Designing a minibinder against a Bacillaceae dienelactone hydrolase family protein

This site on a dienelactone hydrolase family protein from Bacillaceae poses a mixed chemical problem. A strand offers backbone groups for hydrogen bonding, while the nearby helices and loops set greasy side chains among amides and carboxylates. A binder must cover the nonpolar surface while compensating polar groups for the water they lose.

The target sequence is: MVHLRKSKCVVVLIHEIYGVNEHMKYMTDIITEWGIDVRCPNLLDKDQVYSYEEEEQAYGNFMLNIGVEKGALRIKSYVENLKIHYEKVYLLGYSVGATMAWLCSEDVIVNGIVGYYGSRIRDHMHIIPKCPTLLFFSDIEKSFNVQALTQKIIESNNENISIQIFSAKHGFANPYSLQFDKQFFVHSLQLTRDFLTNETPLVYEEERN

The starting binder, 68 residues long, is: MTVEYRESDEDHEVTAKIDREEGLARIELRVIRKGKTQYLYIYAPEEEAEEKLRELFENFRRFLRRLR

Predicted structure:
Amino acid sequence: MVHLRKSKCVVVLIHEIYGVNEHMKYMTDIITEWGIDVRCPNLLDKDQVYSYEEEEQAYGNFMLNIGVEKGALRIKSYVENLKIHYEKVYLLGYSVGATMAWLCSEDVIVNGIVGYYGSRIRDHMHIIPKCPTLLFFSDIEKSFNVQALTQKIIESNNENISIQIFSAKHGFANPYSLQFDKQFFVHSLQLTRDFLTNETPLVYEEERN
Amino acid sequence: MTVEYRESDEDHEVTAKIDREEGLARIELRVIRKGKTQYLYIYAPEEEAEEKLRELFENFRRFLRRLR
């Protein structure tokens, strides 16, 4: 008889200012194909999804009515409920979602985070991640000095943090963005997959019937 | 040969080199400090790789010396 140990692992996708859009659905499908459960809670106060042409409205709504600190508290509560059913909970966030994932990384209930272009992490360097932390940054960003941020992260001397910088613009990992860079997207996706699957037990898995 | 920069003293070791992975120039910075090792990676077009490597090494080398 083959003994199978089922890993109960979930990724919480944390959306950008636009809500649970086609980018989030696309990533849900990809991660599900890796054999990992996915949840993408809607952090907006309504069911509306903003288009990228509505950036100013989406940004204003997020900053005035949600904010990264309150959003992170909602994510922490969401993870607490998931831990009832899952042994491991990972956060995968984009832009403001990466900053919210960072804000959650000190909590022992979070097993790891992946953050894409979380430029506002620079405002929260008092956070000391207690879980594996994979960060992707763009080196071409207006009004954001990625070199200064990475120096602060190196100064923290925290082995949990891995930093990957691409010669690309904010949004390089979003197939629905004008800034999409397929080569960098594919490479970052491979690193993300390796990160998420290396934390999963790999003895055997059997499909439930 | 792969271009590599290295500095080692009693407080830290920093190594910066170019590596190739899946058609990208991958620039690796490795920092060993206070008994811990940290990595930083930059992915860039091949024609920019050597200049970015030198800048990365010099910036972090000076930065680490200021932390002493």

All structures and binding effects described here are computed predictions, not laboratory measurements. Each variant is built on the current lead, the best design so far, and compared with it. Residues numbered above 100 belong to the target, and all edits are in the binder.

At the start, the binder's fourth strand pairs with the target backbone at Ile163, Ile165 and Ser167. Its helix lies against the target helix bearing Thr150 and Ile154, and a binder loop meets target Gln183 and Phe184.

With Gly23→Asn/Leu40→Tyr/Lys52→Trp/Leu67→Phe, predicted binding is far weaker, and the starting design remains the current lead. Originally, strand residue Leu40 rests on target Ile163 and Ile165, while in the helix Lys52 forms a salt bridge with Asp139 and Leu67 touches Glu155. Loop residue Gly23 has no regular partner. The variant cannot be placed reliably on the target, so crowding by larger side chains is only a guess, and no single edit can be blamed.

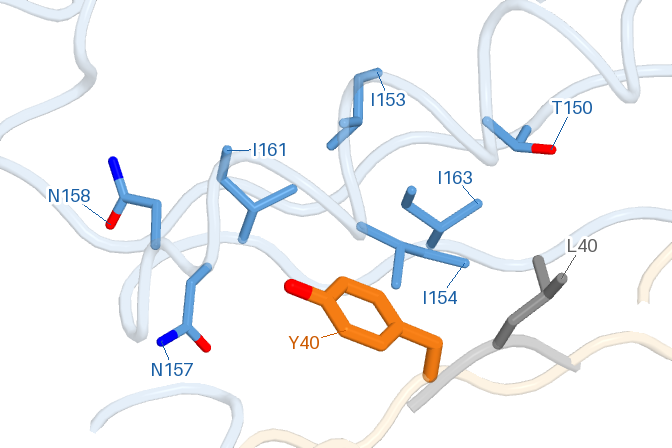
Leu40→Tyr near target Thr150, Ile154 and Ile163, with the old side chain gray, the new one orange and target residues blue. Dashes in these pictures mark polar contacts in a single prediction; a bond that most other predictions lack is treated as absent in the text.

Thr37→Lys leaves predicted binding about the same and is not kept. Both versions of this fourth-strand residue hydrogen-bond to target Glu159 through their backbone, which probably explains why the side chain matters little.

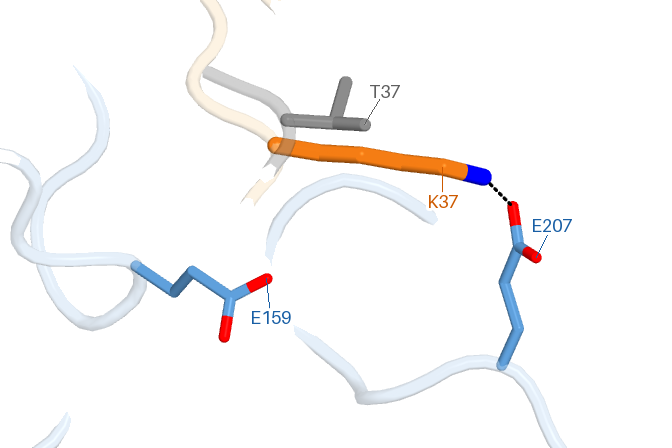
Thr37→Lys with target Glu159 and Glu207.

Leu56→Ile, in the helix, is predicted to bind about as well as the current lead, which stays. Neither isomer engages the target consistently, although binder Phe63 picks up a contact with Ile154.

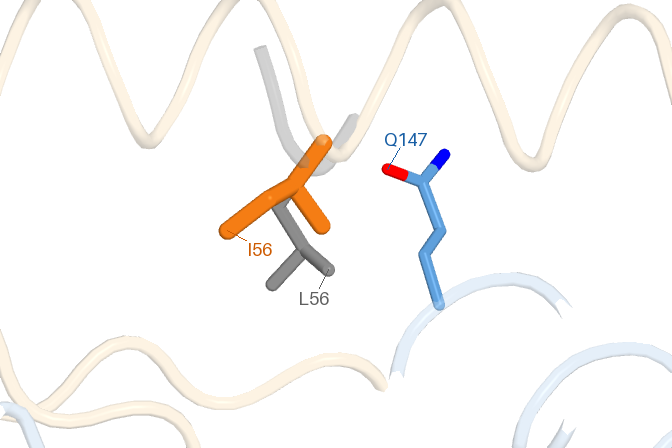
Leu56→Ile with target Gln147.

Glu21→Lys reverses a loop charge with no appreciable change in predicted binding. The glutamate only grazes target His187 and the lysine finds no lasting partner, so little seems at stake. Glu21 stays.

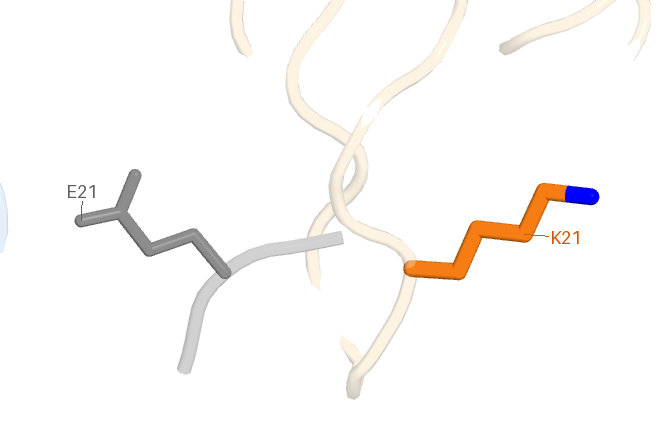
Glu21→Lys, with the old binder laid onto the new pose and no target residue close enough to draw.

After Leu24→Ile, predicted binding is essentially unchanged, and leucine is retained. Either side chain in this loop lies against target Gln183 and Phe184, so moving the branch point appears to offer nothing new. Small gains and losses elsewhere have no evident net effect.

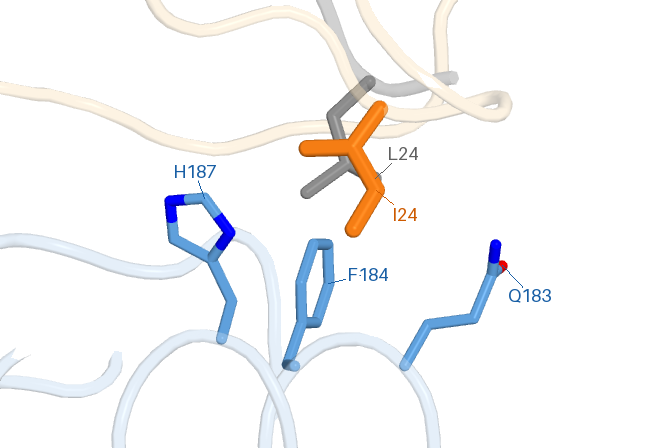
Leu24→Ile with target Gln183, Phe184 and His187.

Leu24→Phe is predicted to bind better and becomes the current lead. The ring keeps the contacts with target Gln183 and Phe184 and also reaches His187. A broad aromatic face plausibly covers this ring-bearing stretch of helix more fully than leucine or isoleucine can.

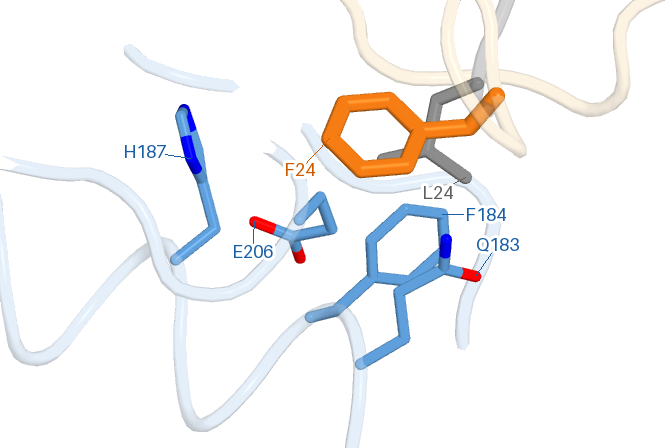
Leu24→Phe with target Gln183, Phe184 and His187.

Phe60→Tyr makes predicted binding stronger, and the edit is carried forward. In the binder helix, phenylalanine lies against target Thr150, Gln151 and Ile154. Tyrosine still packs against the latter two and now hydrogen-bonds to Thr150 and the backbone of Gln151, while binder Leu40 gains contact with Thr150. The likely benefit is a hydroxyl that satisfies polar groups beside the nonpolar surface its ring covers.

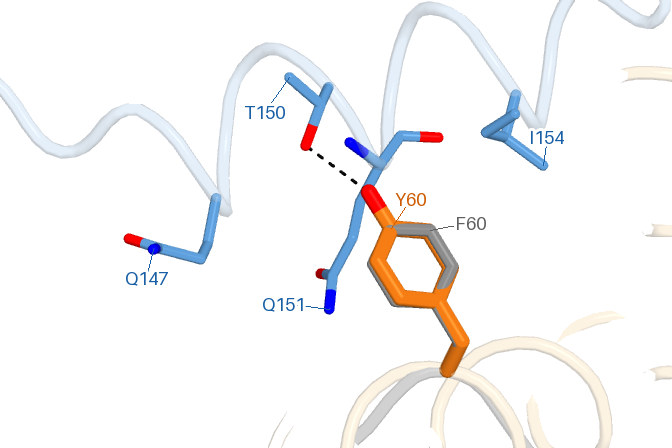
Phe60→Tyr with target Gln147, Thr150, Gln151 and Ile154.

With Ile42→Val, predicted binding holds level, and the current lead is unchanged. The shorter strand residue still reaches target Ile165, suggesting that the extra carbon is dispensable. A new hydrogen bond from the binder's Gly23 backbone to Gln183 brings no clear advantage.

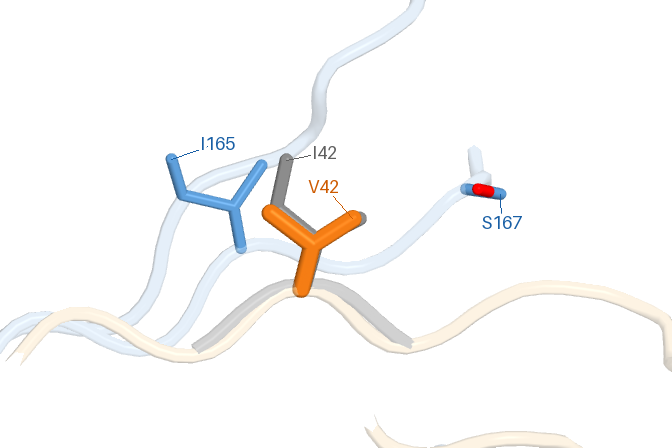
Ile42→Val with target Ile165 and Ser167.

Ser8→Lys makes little difference to predicted binding and is set aside. This position is on the first strand, where neither residue holds a contact with the target.

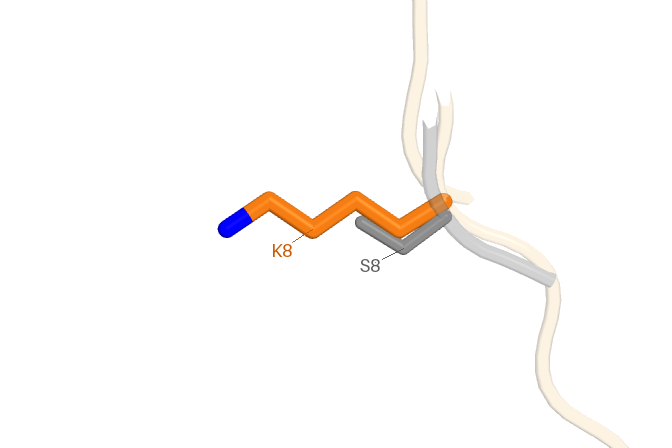
Ser8→Lys, with no target residue near enough to draw.

The variant Lys36→Gln/Tyr60→Glu/Phe63→Ile/Leu67→Tyr is predicted to bind far worse and is dropped. Glu60 hydrogen-bonds to target Gln151 but loses tyrosine's bond to Thr150 and its packing against Gln151 and Ile154. Further along the helix, Ile63 keeps Gln151 but loses Glu155, whereas positions 36 and 67 retain their partners. Replacing a ring with a charge beside nonpolar Ile154 is a reasonable suspect, though the combined edits prevent a firm assignment.

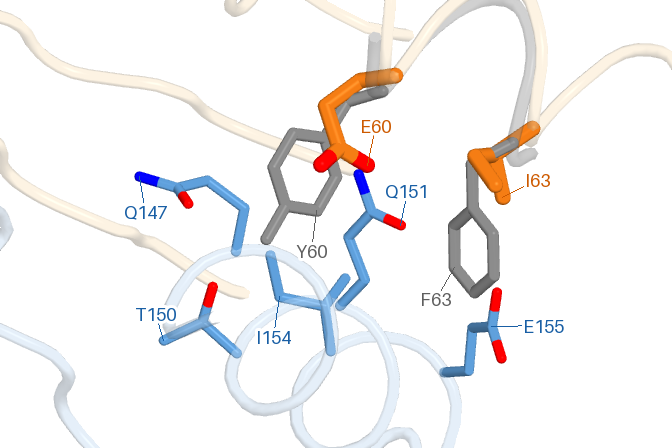
Tyr60→Glu/Phe63→Ile with target Thr150, Gln151, Ile154 and Glu155.

For Arg26→Glu, on the third strand, predicted binding is much as before, so arginine stays. It has no persistent target contact, and glutamate merely brushes His187, consistent with a peripheral position. Binder Tyr43 also gains a contact with Leu191, to no evident benefit.

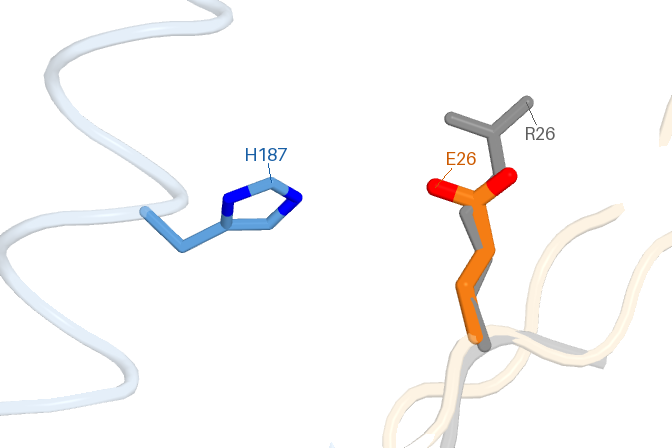
Arg26→Glu with target His187.

Arg33→Trp, also on the third strand, gives weaker predicted binding and is not kept. Arginine hydrogen-bonds to the backbone of target Ile154 and Glu155. Tryptophan gives up those bonds and leans on Glu155 and Asn157, while its own backbone keeps the bond to Asn157. Carbonyls near the end of a helix are good partners for a positively charged donor, and added packing apparently cannot replace that match.

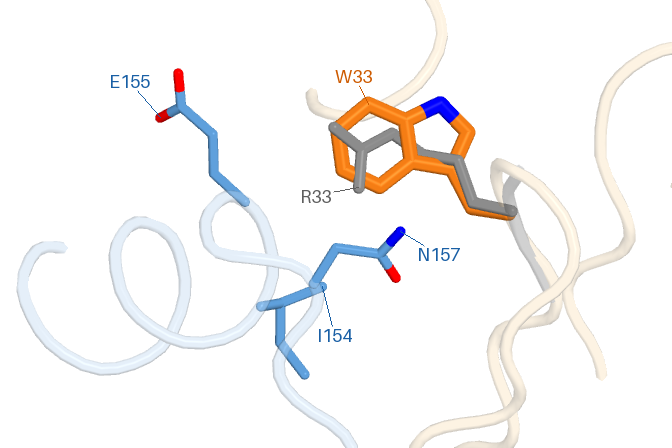
Arg33→Trp with target Ile154, Glu155 and Asn157.

With Tyr41→Leu/Ile42→Ala/Pro45→Gly/Phe63→Gln, predicted binding is much weaker, and the current lead stands. Leu41 preserves the strand pairing and the contact with target Gln164, but Ala42 scarcely reaches Ile165, and Gly45 loses proline's faint touch on Ser167. Gln63 adds a hydrogen bond to the Gln151 backbone while losing Glu155. Thinner packing and a more flexible loop at position 45 may outweigh the contacts gained here and elsewhere, but the contributions cannot be separated.

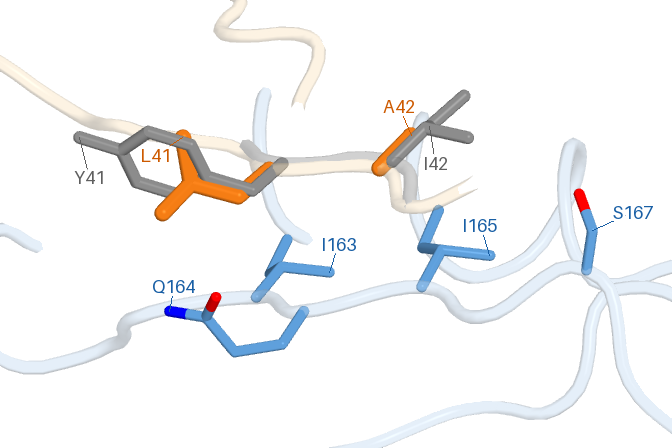
Tyr41→Leu/Ile42→Ala with target Ile163, Gln164, Ile165 and Ser167.

Tyr41→His is predicted to bind about equally well, and tyrosine is retained. Histidine keeps the backbone bonds to target Ile163 and Ile165 and the packing against Gln164, adding a hydrogen bond to that glutamine. An extra bond need not help, perhaps because it only replaces one to water.

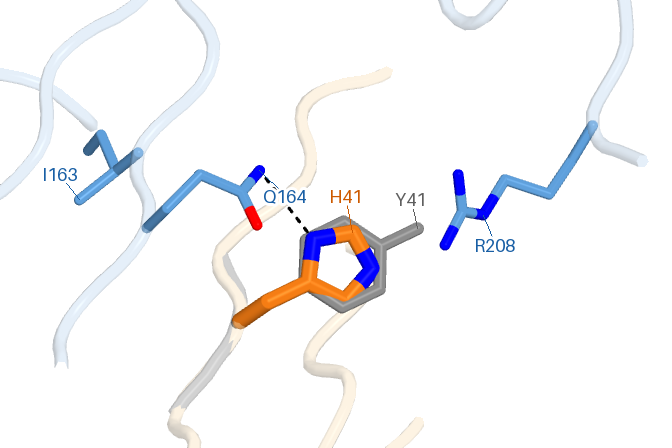
Tyr41→His with target Ile163, Gln164 and Arg208.

Arg33→Leu/Lys36→Met/Gln38→Met/Ala44→Glu leads to far weaker predicted binding and is discarded. Leu33 and Met38 touch target Ile154, but their side chains cannot make the former hydrogen bonds to the backbone of Ile153, Ile154 and Glu155. Met36 keeps lysine's partners, Asn157 and Glu159. Where alanine only skimmed Ser167 and Phe184, strand residue Glu44 bonds to Ser167 but brings its negative charge close to Asp139. Other hydrogen bonds rearrange across the interface. Lost backbone contacts and charge repulsion could both contribute.

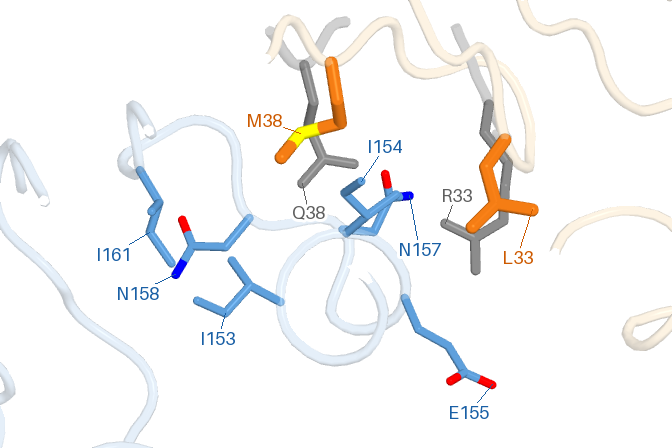
Gln38→Met/Arg33→Leu with target Ile153, Ile154, Glu155 and Asn157.

Gln38→Leu has no clear effect on predicted binding, so glutamine stays. This fourth-strand position loses its hydrogen bond to the target Ile153 backbone, keeps Ile154 and Asn157, and adds packing against Asn158 and Glu159. Either that bond is worth little or the wider packing makes up for it.

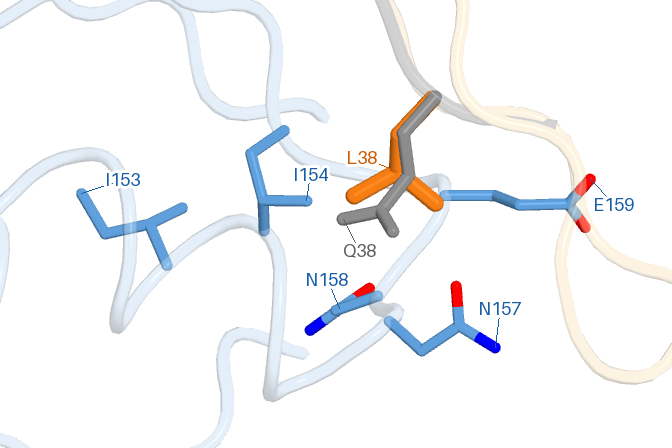
Gln38→Leu with target Ile153, Ile154, Asn157, Asn158 and Glu159.

Glu4→Arg/Val14→Ile/Lys17→Ala/Gly23→Tyr is predicted to bind better, and all four edits enter the current lead. Tyr23 settles against target Gln183, which glycine hardly reached, and neighboring Phe24 gives up its own contact there. The other edits lie on the first two strands, with no sustained target contact before or after. The new ring is the most visible explanation, but it is not tested alone, and effects on the binder's fold or charge may also count.

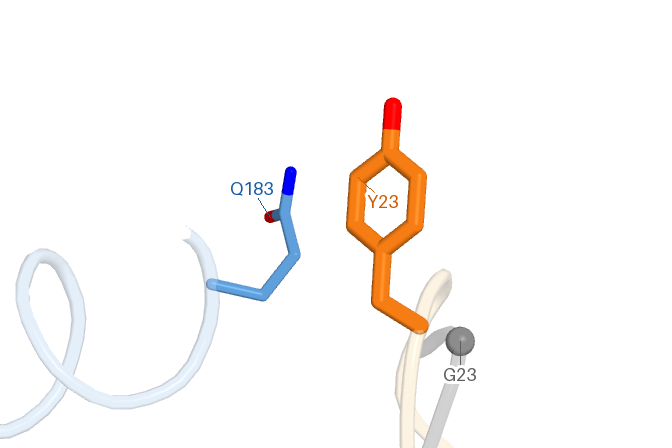
Gly23→Tyr with target Gln183.

The best design overall carries Glu4→Arg/Val14→Ile/Lys17→Ala/Gly23→Tyr/Leu24→Phe/Phe60→Tyr. Its predicted binding is far stronger than that of the starting design, and its interface is modelled with confidence.

Its sequence is: MTVRYRESDEDHEITAAIDREEYFARIELRVIRKGKTQYLYIYAPEEEAEEKLRELFENYRRFLRRLR

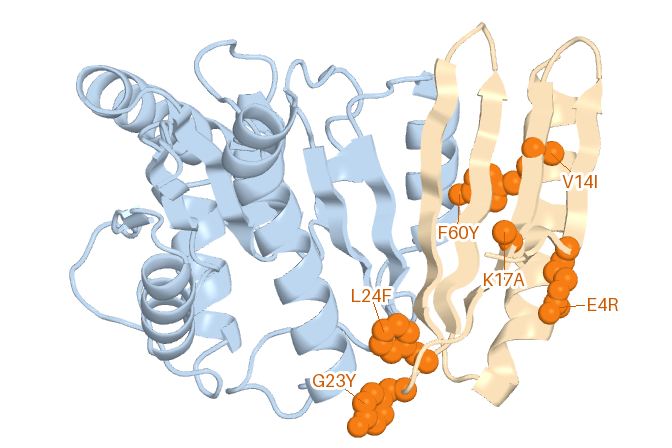
The final complex, with the target pale blue, the binder pale orange and side chains that differ from the start as orange spheres.

Against this target, the predictions favor a binder strand that pairs through positions 41 and 43 with target Ile163, Ile165 and Ser167, supported by nonpolar side chains at 40 and 42. Position 41 accepts tyrosine or histidine, and 42 accepts isoleucine or valine. Around that strand, they favor phenylalanine at 24 against target Phe184 and His187, tyrosine at 60 to cover Ile154 while bonding to Thr150 and Gln151, and arginine at 33 to donate hydrogen bonds to the target helix backbone. Tyrosine at 23 may help too. The Lys52 salt bridge to Asp139 and the helix packing of Phe63 and Leu67 persist in the best design, though none is tested alone.

The predictions argue against trading Arg33's hydrogen bonds for hydrophobic bulk. More tentatively, since the evidence comes from combined edits, they disfavor a carboxylate at 60 or 44, alanine at 42, loss of the ring at 63, and large aromatics at 40 and 52. Single charge changes at binder positions 8, 21, 26 and 37 leave predicted binding about where it was.